Designing a nanobody against a winged helix-turn-helix domain

The target is a bacterial winged helix-turn-helix domain-containing protein: MKKTDFIVQDLLSKIYQGAYNLNKLPNQRKLASSYKVSRFTIQKAIADLVDMGIISTIQGSGIFINKKALKIH

The starting nanobody, numbered sequentially along its chain: QVQLVESGGGLVQVGGSLRLSCVVSGSISNILFMGWYRQAPGKRREMVADIVNGKYTFYAGSVKGRFTISRDNAKKTSYLQMNNVKPEDTGVYYCRLNSKREYWGQGTQVTVSS

Predicted starting complex, target first:
Amino acid sequence: MKKTDFIVQDLLSKIYQGAYNLNKLPNQRKLASSYKVSRFTIQKAIADLVDMGIISTIQGSGIFINKKALKIH
Amino acid sequence: QVQLVESGGGLVQVGGSLRLSCVVSGSISNILFMGWYRQAPGKRREMVADIVNGKYTFYAGSVKGRFTISRDNAKKTSYLQMNNVKPEDTGVYYCRLNSKREYWGQGTQVTVSS
């Protein structure tokens, strides 16, 4: 399993469990630190989640979860 | 026009097994989410199992290890294999699909009897 696939799987699991307040993920620097991987690896995982429509990135504001797409409560 | 048709619901004894099917009719591309939800009387509809981007599989904690979601792309069909069913599994089971928009089936009743 690629590191990016593991990170995508783990982030999705946490999103389904409702782990993130205000539907906002930690920034990429914090994610890289938490998963003990390079910023490049996090960027790839984030890009995958954006391509799936699960999250959106807004420059200067952060990384936001599109709950409508996931149909979670 | 896209339609989701569930089948396979019915009466099943505690500890038994049941397989639900969801057939997608019509043309659809770029399926992002395909999954099963359920609703018991007086309760909110809850996720049971979901396949995200045809790759990532998730289960509600209450069904993990007992239920298995799968997909047959050639038949445009999603399956929910329900093993070791419990009374708490009773409810209407809905197939959900999301691509450019969200689609739901009409639901199939599953009743677990002792």
């Amino acid at each position: 399993m690629k590191k990016t696939d593991f990170i995508v799987q783990d982030l999705l699991s946490k999103i389904y469990q409702g782990a993130y307040n205000l539907n906002k993920l930690p920034n990429q620097r914090k994610l890289a630190s938490s998963y003990k991987v390079s910023r490049f690896t996090i960027q790839k995982a984030i890009a995958d989640l954006v391509d799936m429509g699960i999250i959106s990135t807004i420059q200067g504001s952060g990384i936001f979860i599109n709950k409508k797409a996931l149909k979670i409560h | 026009q896209v339609q989701l048709v569930e089948s396979g619901g019915g009466l099943v004894q505690v500890g038994g097994s049941l397989r639900l099917s969801c057939v997608v009719s019509g043309s659809i591309s770029n399926i992002l989410f395909m999954g099963w939800y359920r609703q018991a009387p007086g309760k909110r509809r809850e996720m049971v199992a979901d396949i995200v981007n045809g790759k990532y599989t998730f289960y509600a904690g209450s069904v993990k290890g007992r239920f298995t979601i799968s997909r047959d792309n050639a038949k445009k069909t999603s399956y929910l294999q329900m093993n070791n069913v419990k009374p708490e599994d009773t409810g209407v089971y809905y197939c959900r699909l999301n691509s450019k928009r969200e689609y739901w089936g009409q639901g199939t009743q599953v009743t677990v009897s002792s």

All structures and changes in binding described here come from prediction, not from experiment.

1. What do F33W in CDR1 and N98T in CDR3 do to the starting nanobody? Together they are predicted to impair binding. F33 rests against target I54, A69 and L70, while N98 only grazes A69. Tryptophan may be too bulky here, but the variant cannot be placed reliably and neither mutation is tested alone. The starting sequence remains the working design, the baseline for the next step.

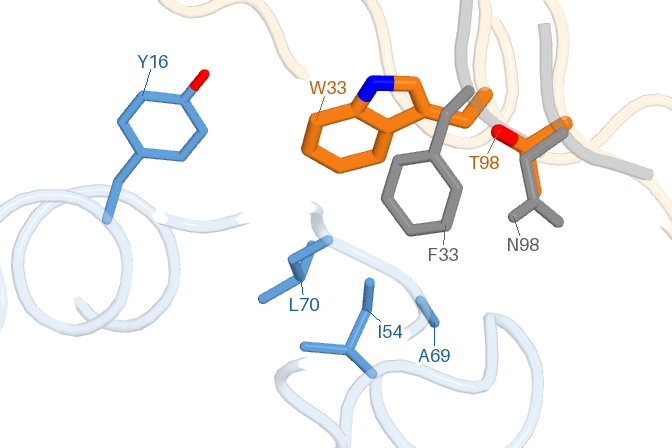
F33W and N98T near target I54, A69 and L70, with old side chains gray, new ones orange and target residues blue. These views use one predicted model apiece and draw its polar contacts as dashes; only those that persist from model to model count as bonds in the text.

2. How does the design respond to Y56R in CDR2 with E102Q in CDR3? The modelled interaction gets weaker. Y56 hydrogen-bonds to target D5 and lies against V8, Q9, L12 and M52, and E102 forms a salt bridge with target K71. The variant's position is uncertain, but losing either the ring or the negative charge could be costly. Neither mutation is kept.

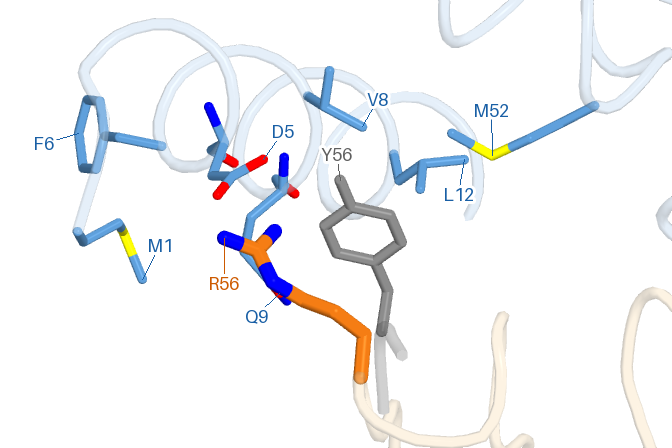
Y56R, laid onto the earlier pose, near target D5, V8, Q9, L12 and M52.

3. What about F33L with N98F? This pair brings a predicted gain and enters the working design. L33 makes lighter contact than the phenylalanine did, but F98 settles against target K68 and A69, where asparagine hardly reached. Binder L32 also picks up target I54, although E102 stops packing against K71. The new ring may supply useful nonpolar contact, but the credit belongs to the pair.

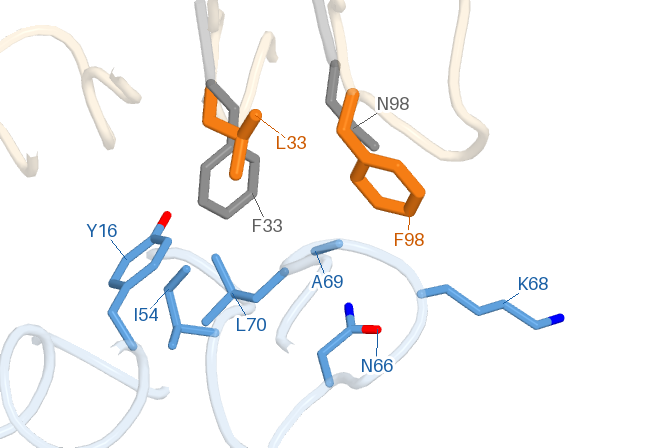
F33L and N98F near target I54, K68, A69 and L70.

4. Does T57E in CDR2 change anything? It is predicted to be tolerated, with binding about the same, and is not adopted. T57 hydrogen-bonds to target Q9 through its backbone, whereas E57 has no consistent contact. Neither that bond nor the side chain seems to count for much.

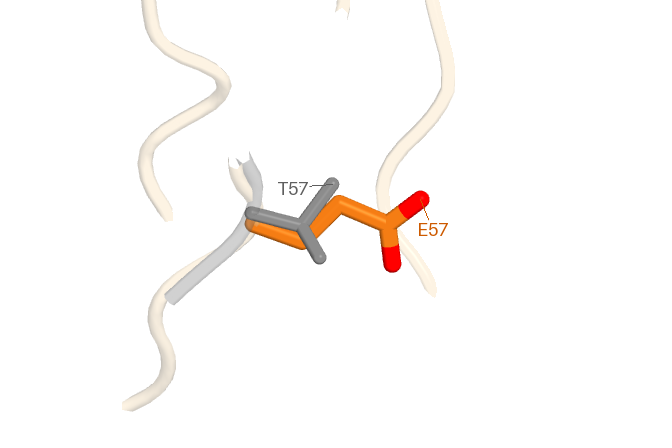
T57E, with no target residue close enough to be drawn.

5. What happens with Y56L alone? The result is a large predicted loss, so Y56 stays. Leucine is hydrophobic, but it lacks a hydroxyl for target D5 and a broad ring to cover V8, Q9, L12 and M52. No dependable arrangement of the complex emerges, suggesting that this tyrosine anchors the nanobody.

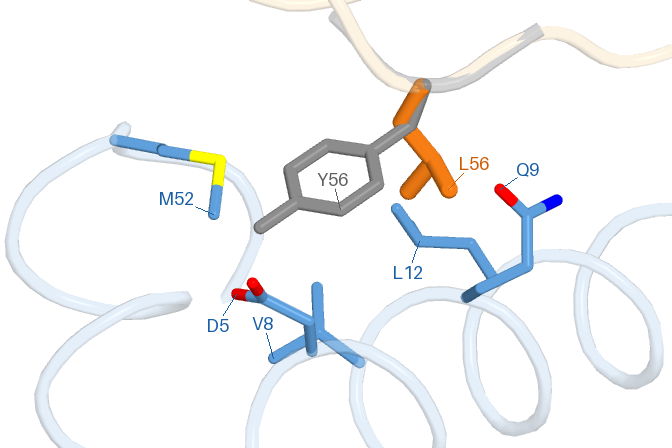
Y56L, laid onto the earlier pose, near target D5, V8, Q9, L12 and M52.

6. How does F58I in CDR2 fare? It is predicted to improve binding and is carried forward. F58 spreads over the target's helical residues Q9, L12, S13 and Y16. I58 keeps to L12 and Y16, and binder V52 now reaches L12 too. The smaller, branched side chain may let the loop fit more snugly against this hydrophobic patch.

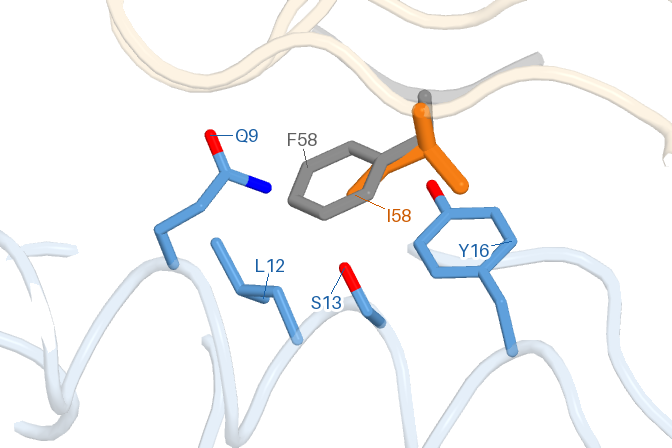
F58I beside target Q9, L12, S13 and Y16.

7. What follows from Y56N with I58V? The variant is predicted to bind far worse and is set aside. Asparagine can hydrogen-bond but cannot match the tyrosine's reach or nonpolar surface, and valine shortens the side chain facing target L12 and Y16. The binding geometry is unresolved. Given step 5, losing Y56 could be explanation enough.

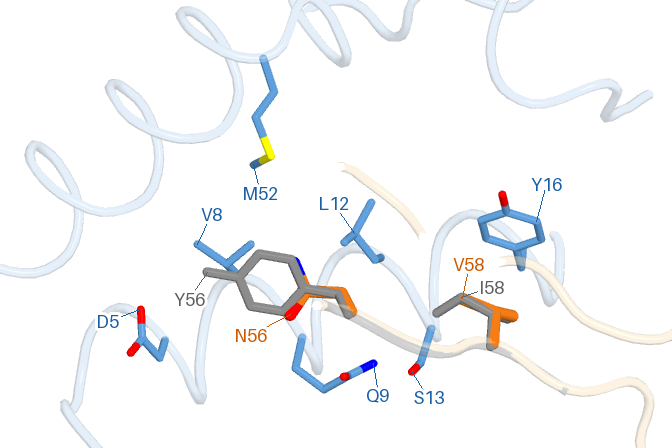
Y56N and I58V, laid onto the earlier pose, near target D5, L12, Y16 and M52.

8. What is the effect of D50Y in CDR2? It is predicted to be damaging, and D50 is retained. The aspartate hydrogen-bonds to target Y16. Y50 still lies against Y16 and adds contact with L70, including a hydrogen bond to its backbone, but the bond to Y16 disappears, as does the packing of binder Y37 against target K71. The new contacts apparently do not repay those losses.

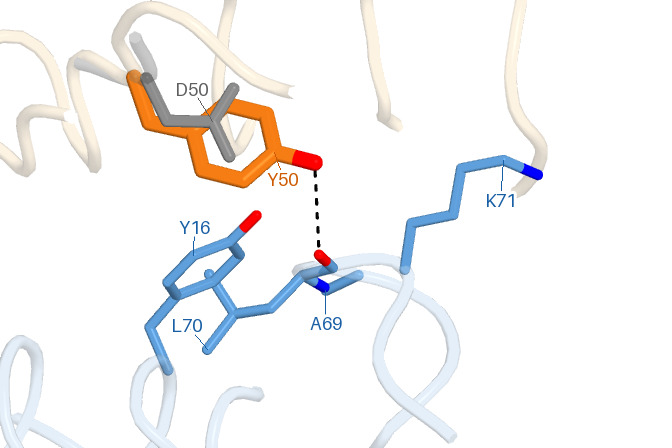
D50Y near target Y16, A69, L70 and K71.

9. How do V52F and Y56R, both in CDR2, work together? The modelled interaction becomes much weaker, and both are dropped. Binder V52 sits against target L12 and I54, where a ring might be crowded. Arginine could in principle pair with target D5, but would replace Y56's aromatic face. With no trustworthy model of the complex, the effect of F52 itself stays unknown.

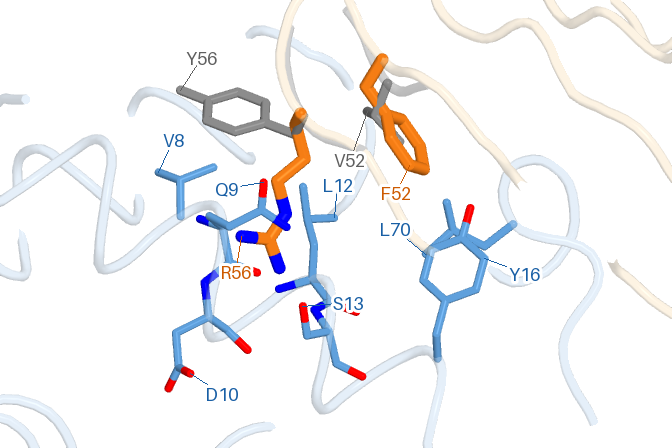
Y56R and V52F, laid onto the earlier pose, near target V8, Q9, L12 and Y16.

10. And D50Y combined with Y56N? A large predicted loss leaves the working design unchanged. The pair removes the side chains that hydrogen-bond to target Y16 and D5, and the nanobody can no longer be positioned with confidence. A tyrosine at 50 does not appear to make up for the one removed from 56.

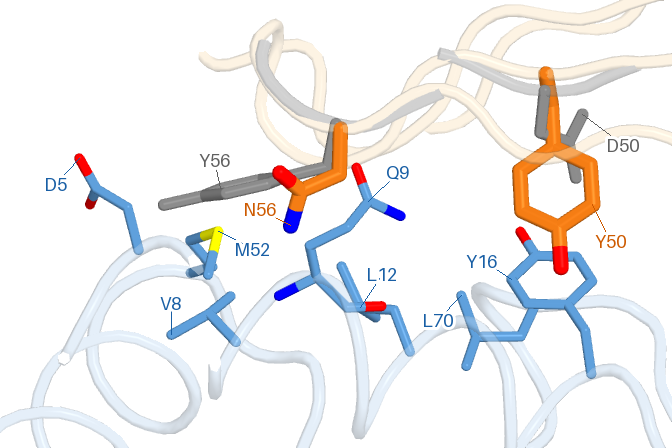
Y56N and D50Y, laid onto the earlier pose, near target D5, L12, Y16 and L70.

11. What comes of L33E with I58L? Binding is predicted to worsen, so neither is kept. E33 touches target L70 as leucine did, but puts a charge against a nonpolar neighbour. L58 contacts target L12 and S13 instead of L12 and Y16, and binder V52 loses target I54. Either the charge or the altered branching could be responsible.

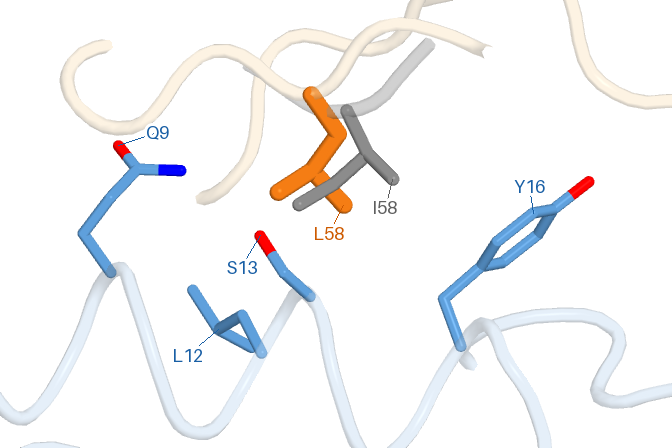
I58L beside target Q9, L12, S13 and Y16.

12. How does the design take T57Q with R96F in CDR3? The pair is predicted to impair binding and is discarded. Q57 preserves the backbone bond to target Q9. F96 still lies against target K71, but cannot form the arginine's hydrogen bonds to the backbone of K68 and A69. Binder Y37, V52 and F98 also lose packing. R96F is the likelier cause.

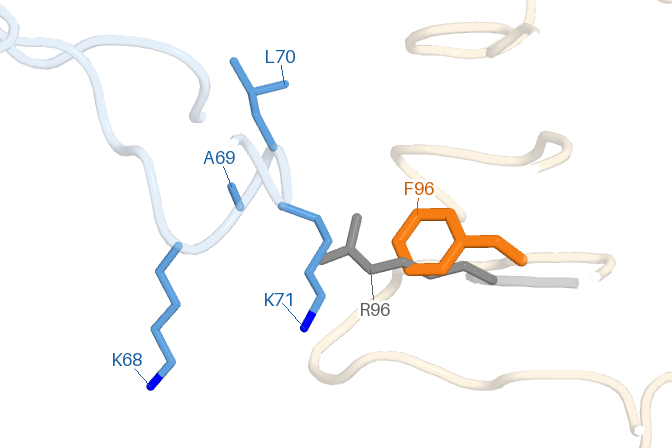
R96F near target K68, A69, L70 and K71.

13. What does L32F in CDR1 do? It is predicted to be very damaging, so leucine stays. L32 touches target M52 and I54, whereas F32 keeps only M52, and binder V52 loses target L12. The rigid ring may fit poorly here and disturb the neighbouring loop.

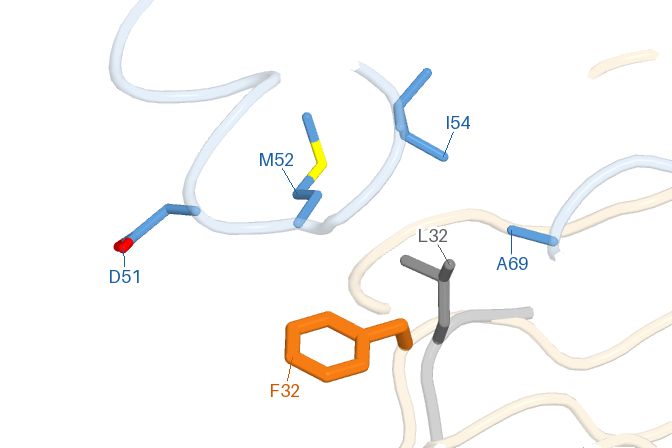
L32F near target D51, M52, I54 and A69.

14. What about R96W by itself? The modelled interaction gets far weaker, and R96 remains. Tryptophan keeps the contact with target K71 but makes no hydrogen bonds to the backbone of K68 and A69. Binder F98 loses its hold on those residues, and V52 loses target I54. Together with step 12, this suggests that the arginine's bonds hold CDR3 in place.

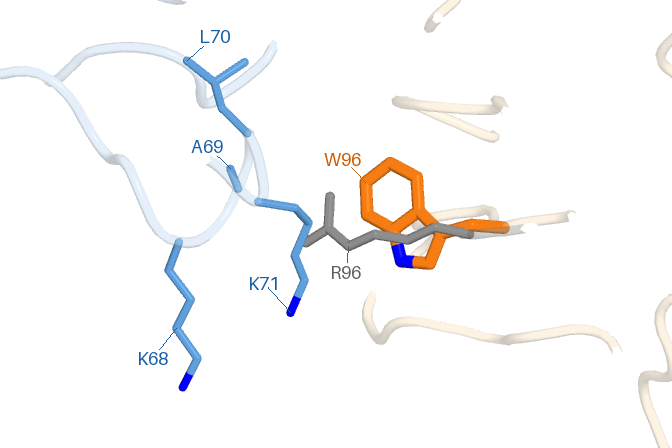
R96W near target K68, A69, L70 and K71.

15. How does L33F fare alongside V52I? The pair gives a large predicted loss and is not kept. F33 adds target A69 to its L70 contact, and I52 trades target I54 for Y16. Binder E102 regains packing against K71, but L32, D50 and F98 lose theirs against target I54, Y16 and K68, respectively. The added bulk may unsettle the fit, though the contacts do not fully explain so large a drop.

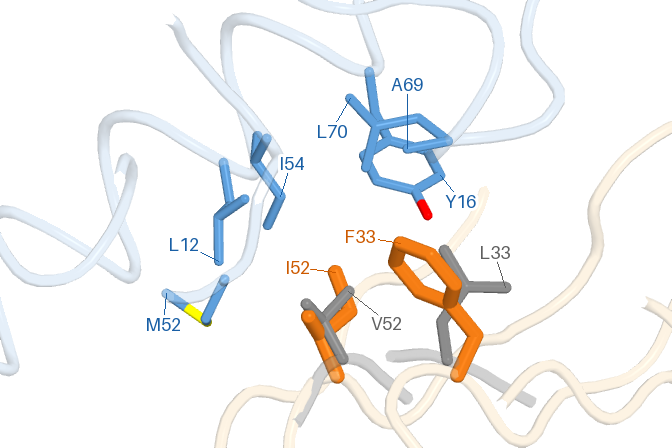
V52I and L33F near target L12, Y16, I54, A69 and L70.

16. What results from L32N with V52L? The pair is predicted to be advantageous and joins the working design. N32 gives up packing against target M52 and I54 and instead hydrogen-bonds to the backbone of D51. Binder L52 touches target M52 as well as L12 and I54. The mutations may be complementary, with L52 covering the hydrophobic surface that L32 vacates, but neither is tested alone.

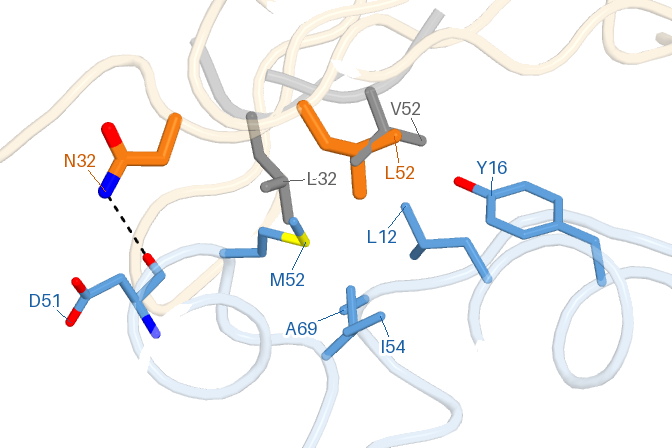
V52L and L32N near target L12, D51, M52 and I54.

17. What happens with N32Q and T57E? This variant is predicted to bind worse and is left behind. Q32 keeps the bond to target D51's backbone and adds contact with M52, while E57 retains the backbone bond to Q9. Binder L33 loses target A69. T57E was neutral earlier, which points tentatively to the longer glutamine, but the contacts offer little explanation.

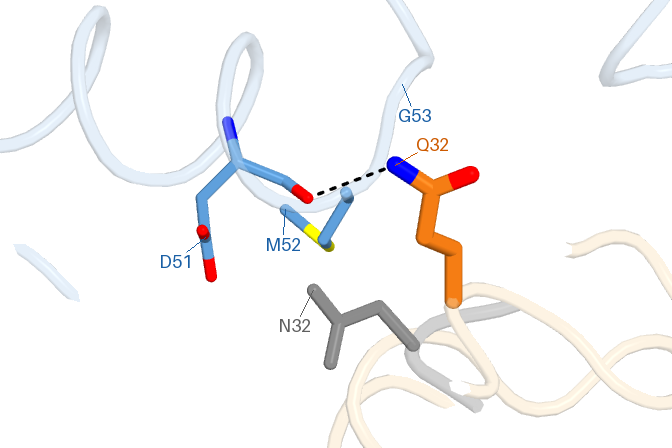
N32Q near target D51, M52 and G53.

18. What is the effect of N32Y with I58F? The modelled interaction weakens, and the working design stands. Y32 rests on target D51 and M52 without the backbone hydrogen bond. F58 adds target S13, but binder L33 and Y56 lose packing against A69 and D5, and T57 loses its bond to Q9. Both rings may be awkward fits, consistent with steps 6 and 13.

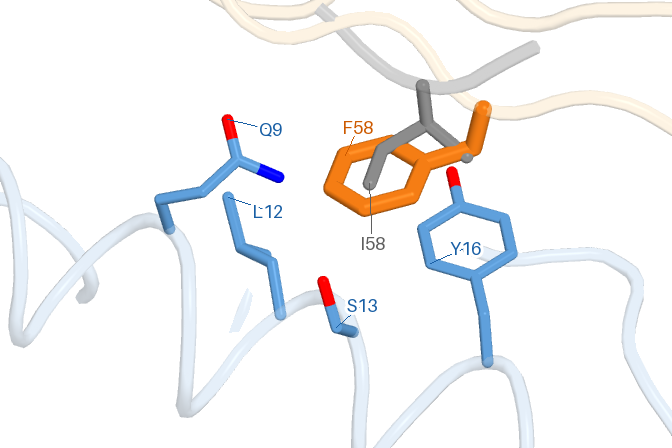
I58F beside target Q9, L12, S13 and Y16.

19. How do K55H in CDR2 and F98D in CDR3 fare? They produce a large predicted loss and are not adopted. K55 forms a salt bridge with target D5, which the shorter, mostly neutral histidine only brushes. D98 scarcely reaches target A69 and does not replace the ring's contact with K68, despite its complementary charge. Binder N32, L33 and L52 also lose contacts. Either mutation could contribute.

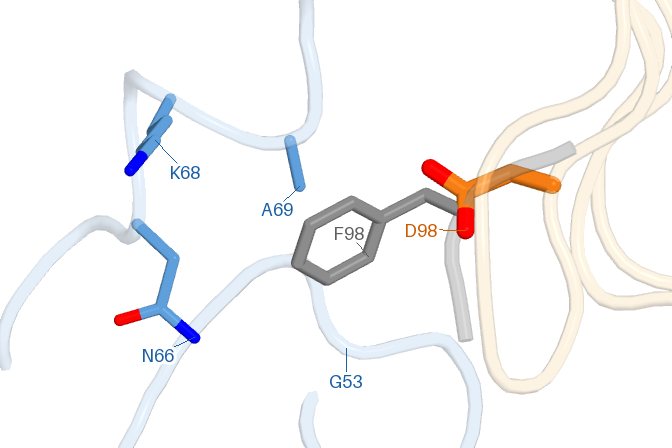
F98D near target G53, N66, K68 and A69.

The best design overall comes from step 16. It carries L32N, F33L, V52L, F58I and N98F, has a confidently modelled interface, and is predicted to bind far better than the starting nanobody.

Its sequence is: QVQLVESGGGLVQVGGSLRLSCVVSGSISNINLMGWYRQAPGKRREMVADILNGKYTIYAGSVKGRFTISRDNAKKTSYLQMNNVKPEDTGVYYCRLFSKREYWGQGTQVTVSS

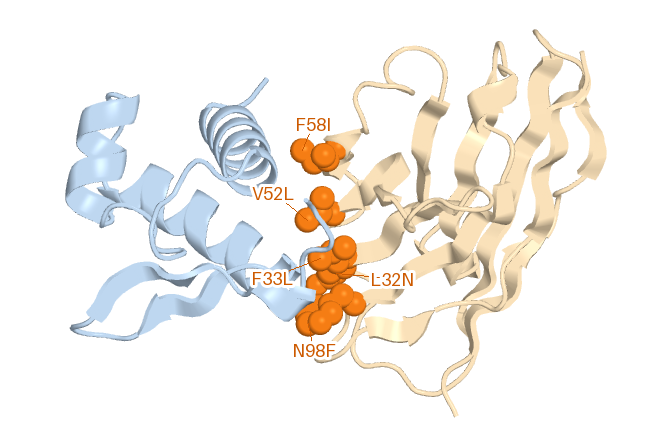
The final complex, with the target pale blue, the binder pale orange and side chains that differ from the start shown as orange spheres.

What does this target want from a binder? The predictions favor tyrosine at binder position 56, with its ring against target V8, Q9, L12 and M52 and its hydroxyl bonding to D5 and, in the final design, D48. Every variant lacking it fares worse. Nearby, they favor medium-sized aliphatic side chains: binder L52 against target L12, M52 and I54, and I58 against L12 and Y16.

Around this hydrophobic centre, the predictions favor specific polar partners: binder D50 for target Y16, and R96 for the backbone of K68 and A69. They also support N32 for the backbone of target D51, L33 beside A69, and F98 against K68 and A69, although these, like L52, arrive in paired mutations. The salt bridges from binder K55 to target D5 and from E102 to K71 seem worth keeping, on similarly indirect evidence. Position 57, which binds through its backbone, appears more forgiving.

The predictions argue against aromatic rings at binder positions 32, 50, 58 and 96, and less firmly at 33. On this target, a well-fitted side chain or a preserved hydrogen bond generally appears to be worth more than extra bulk.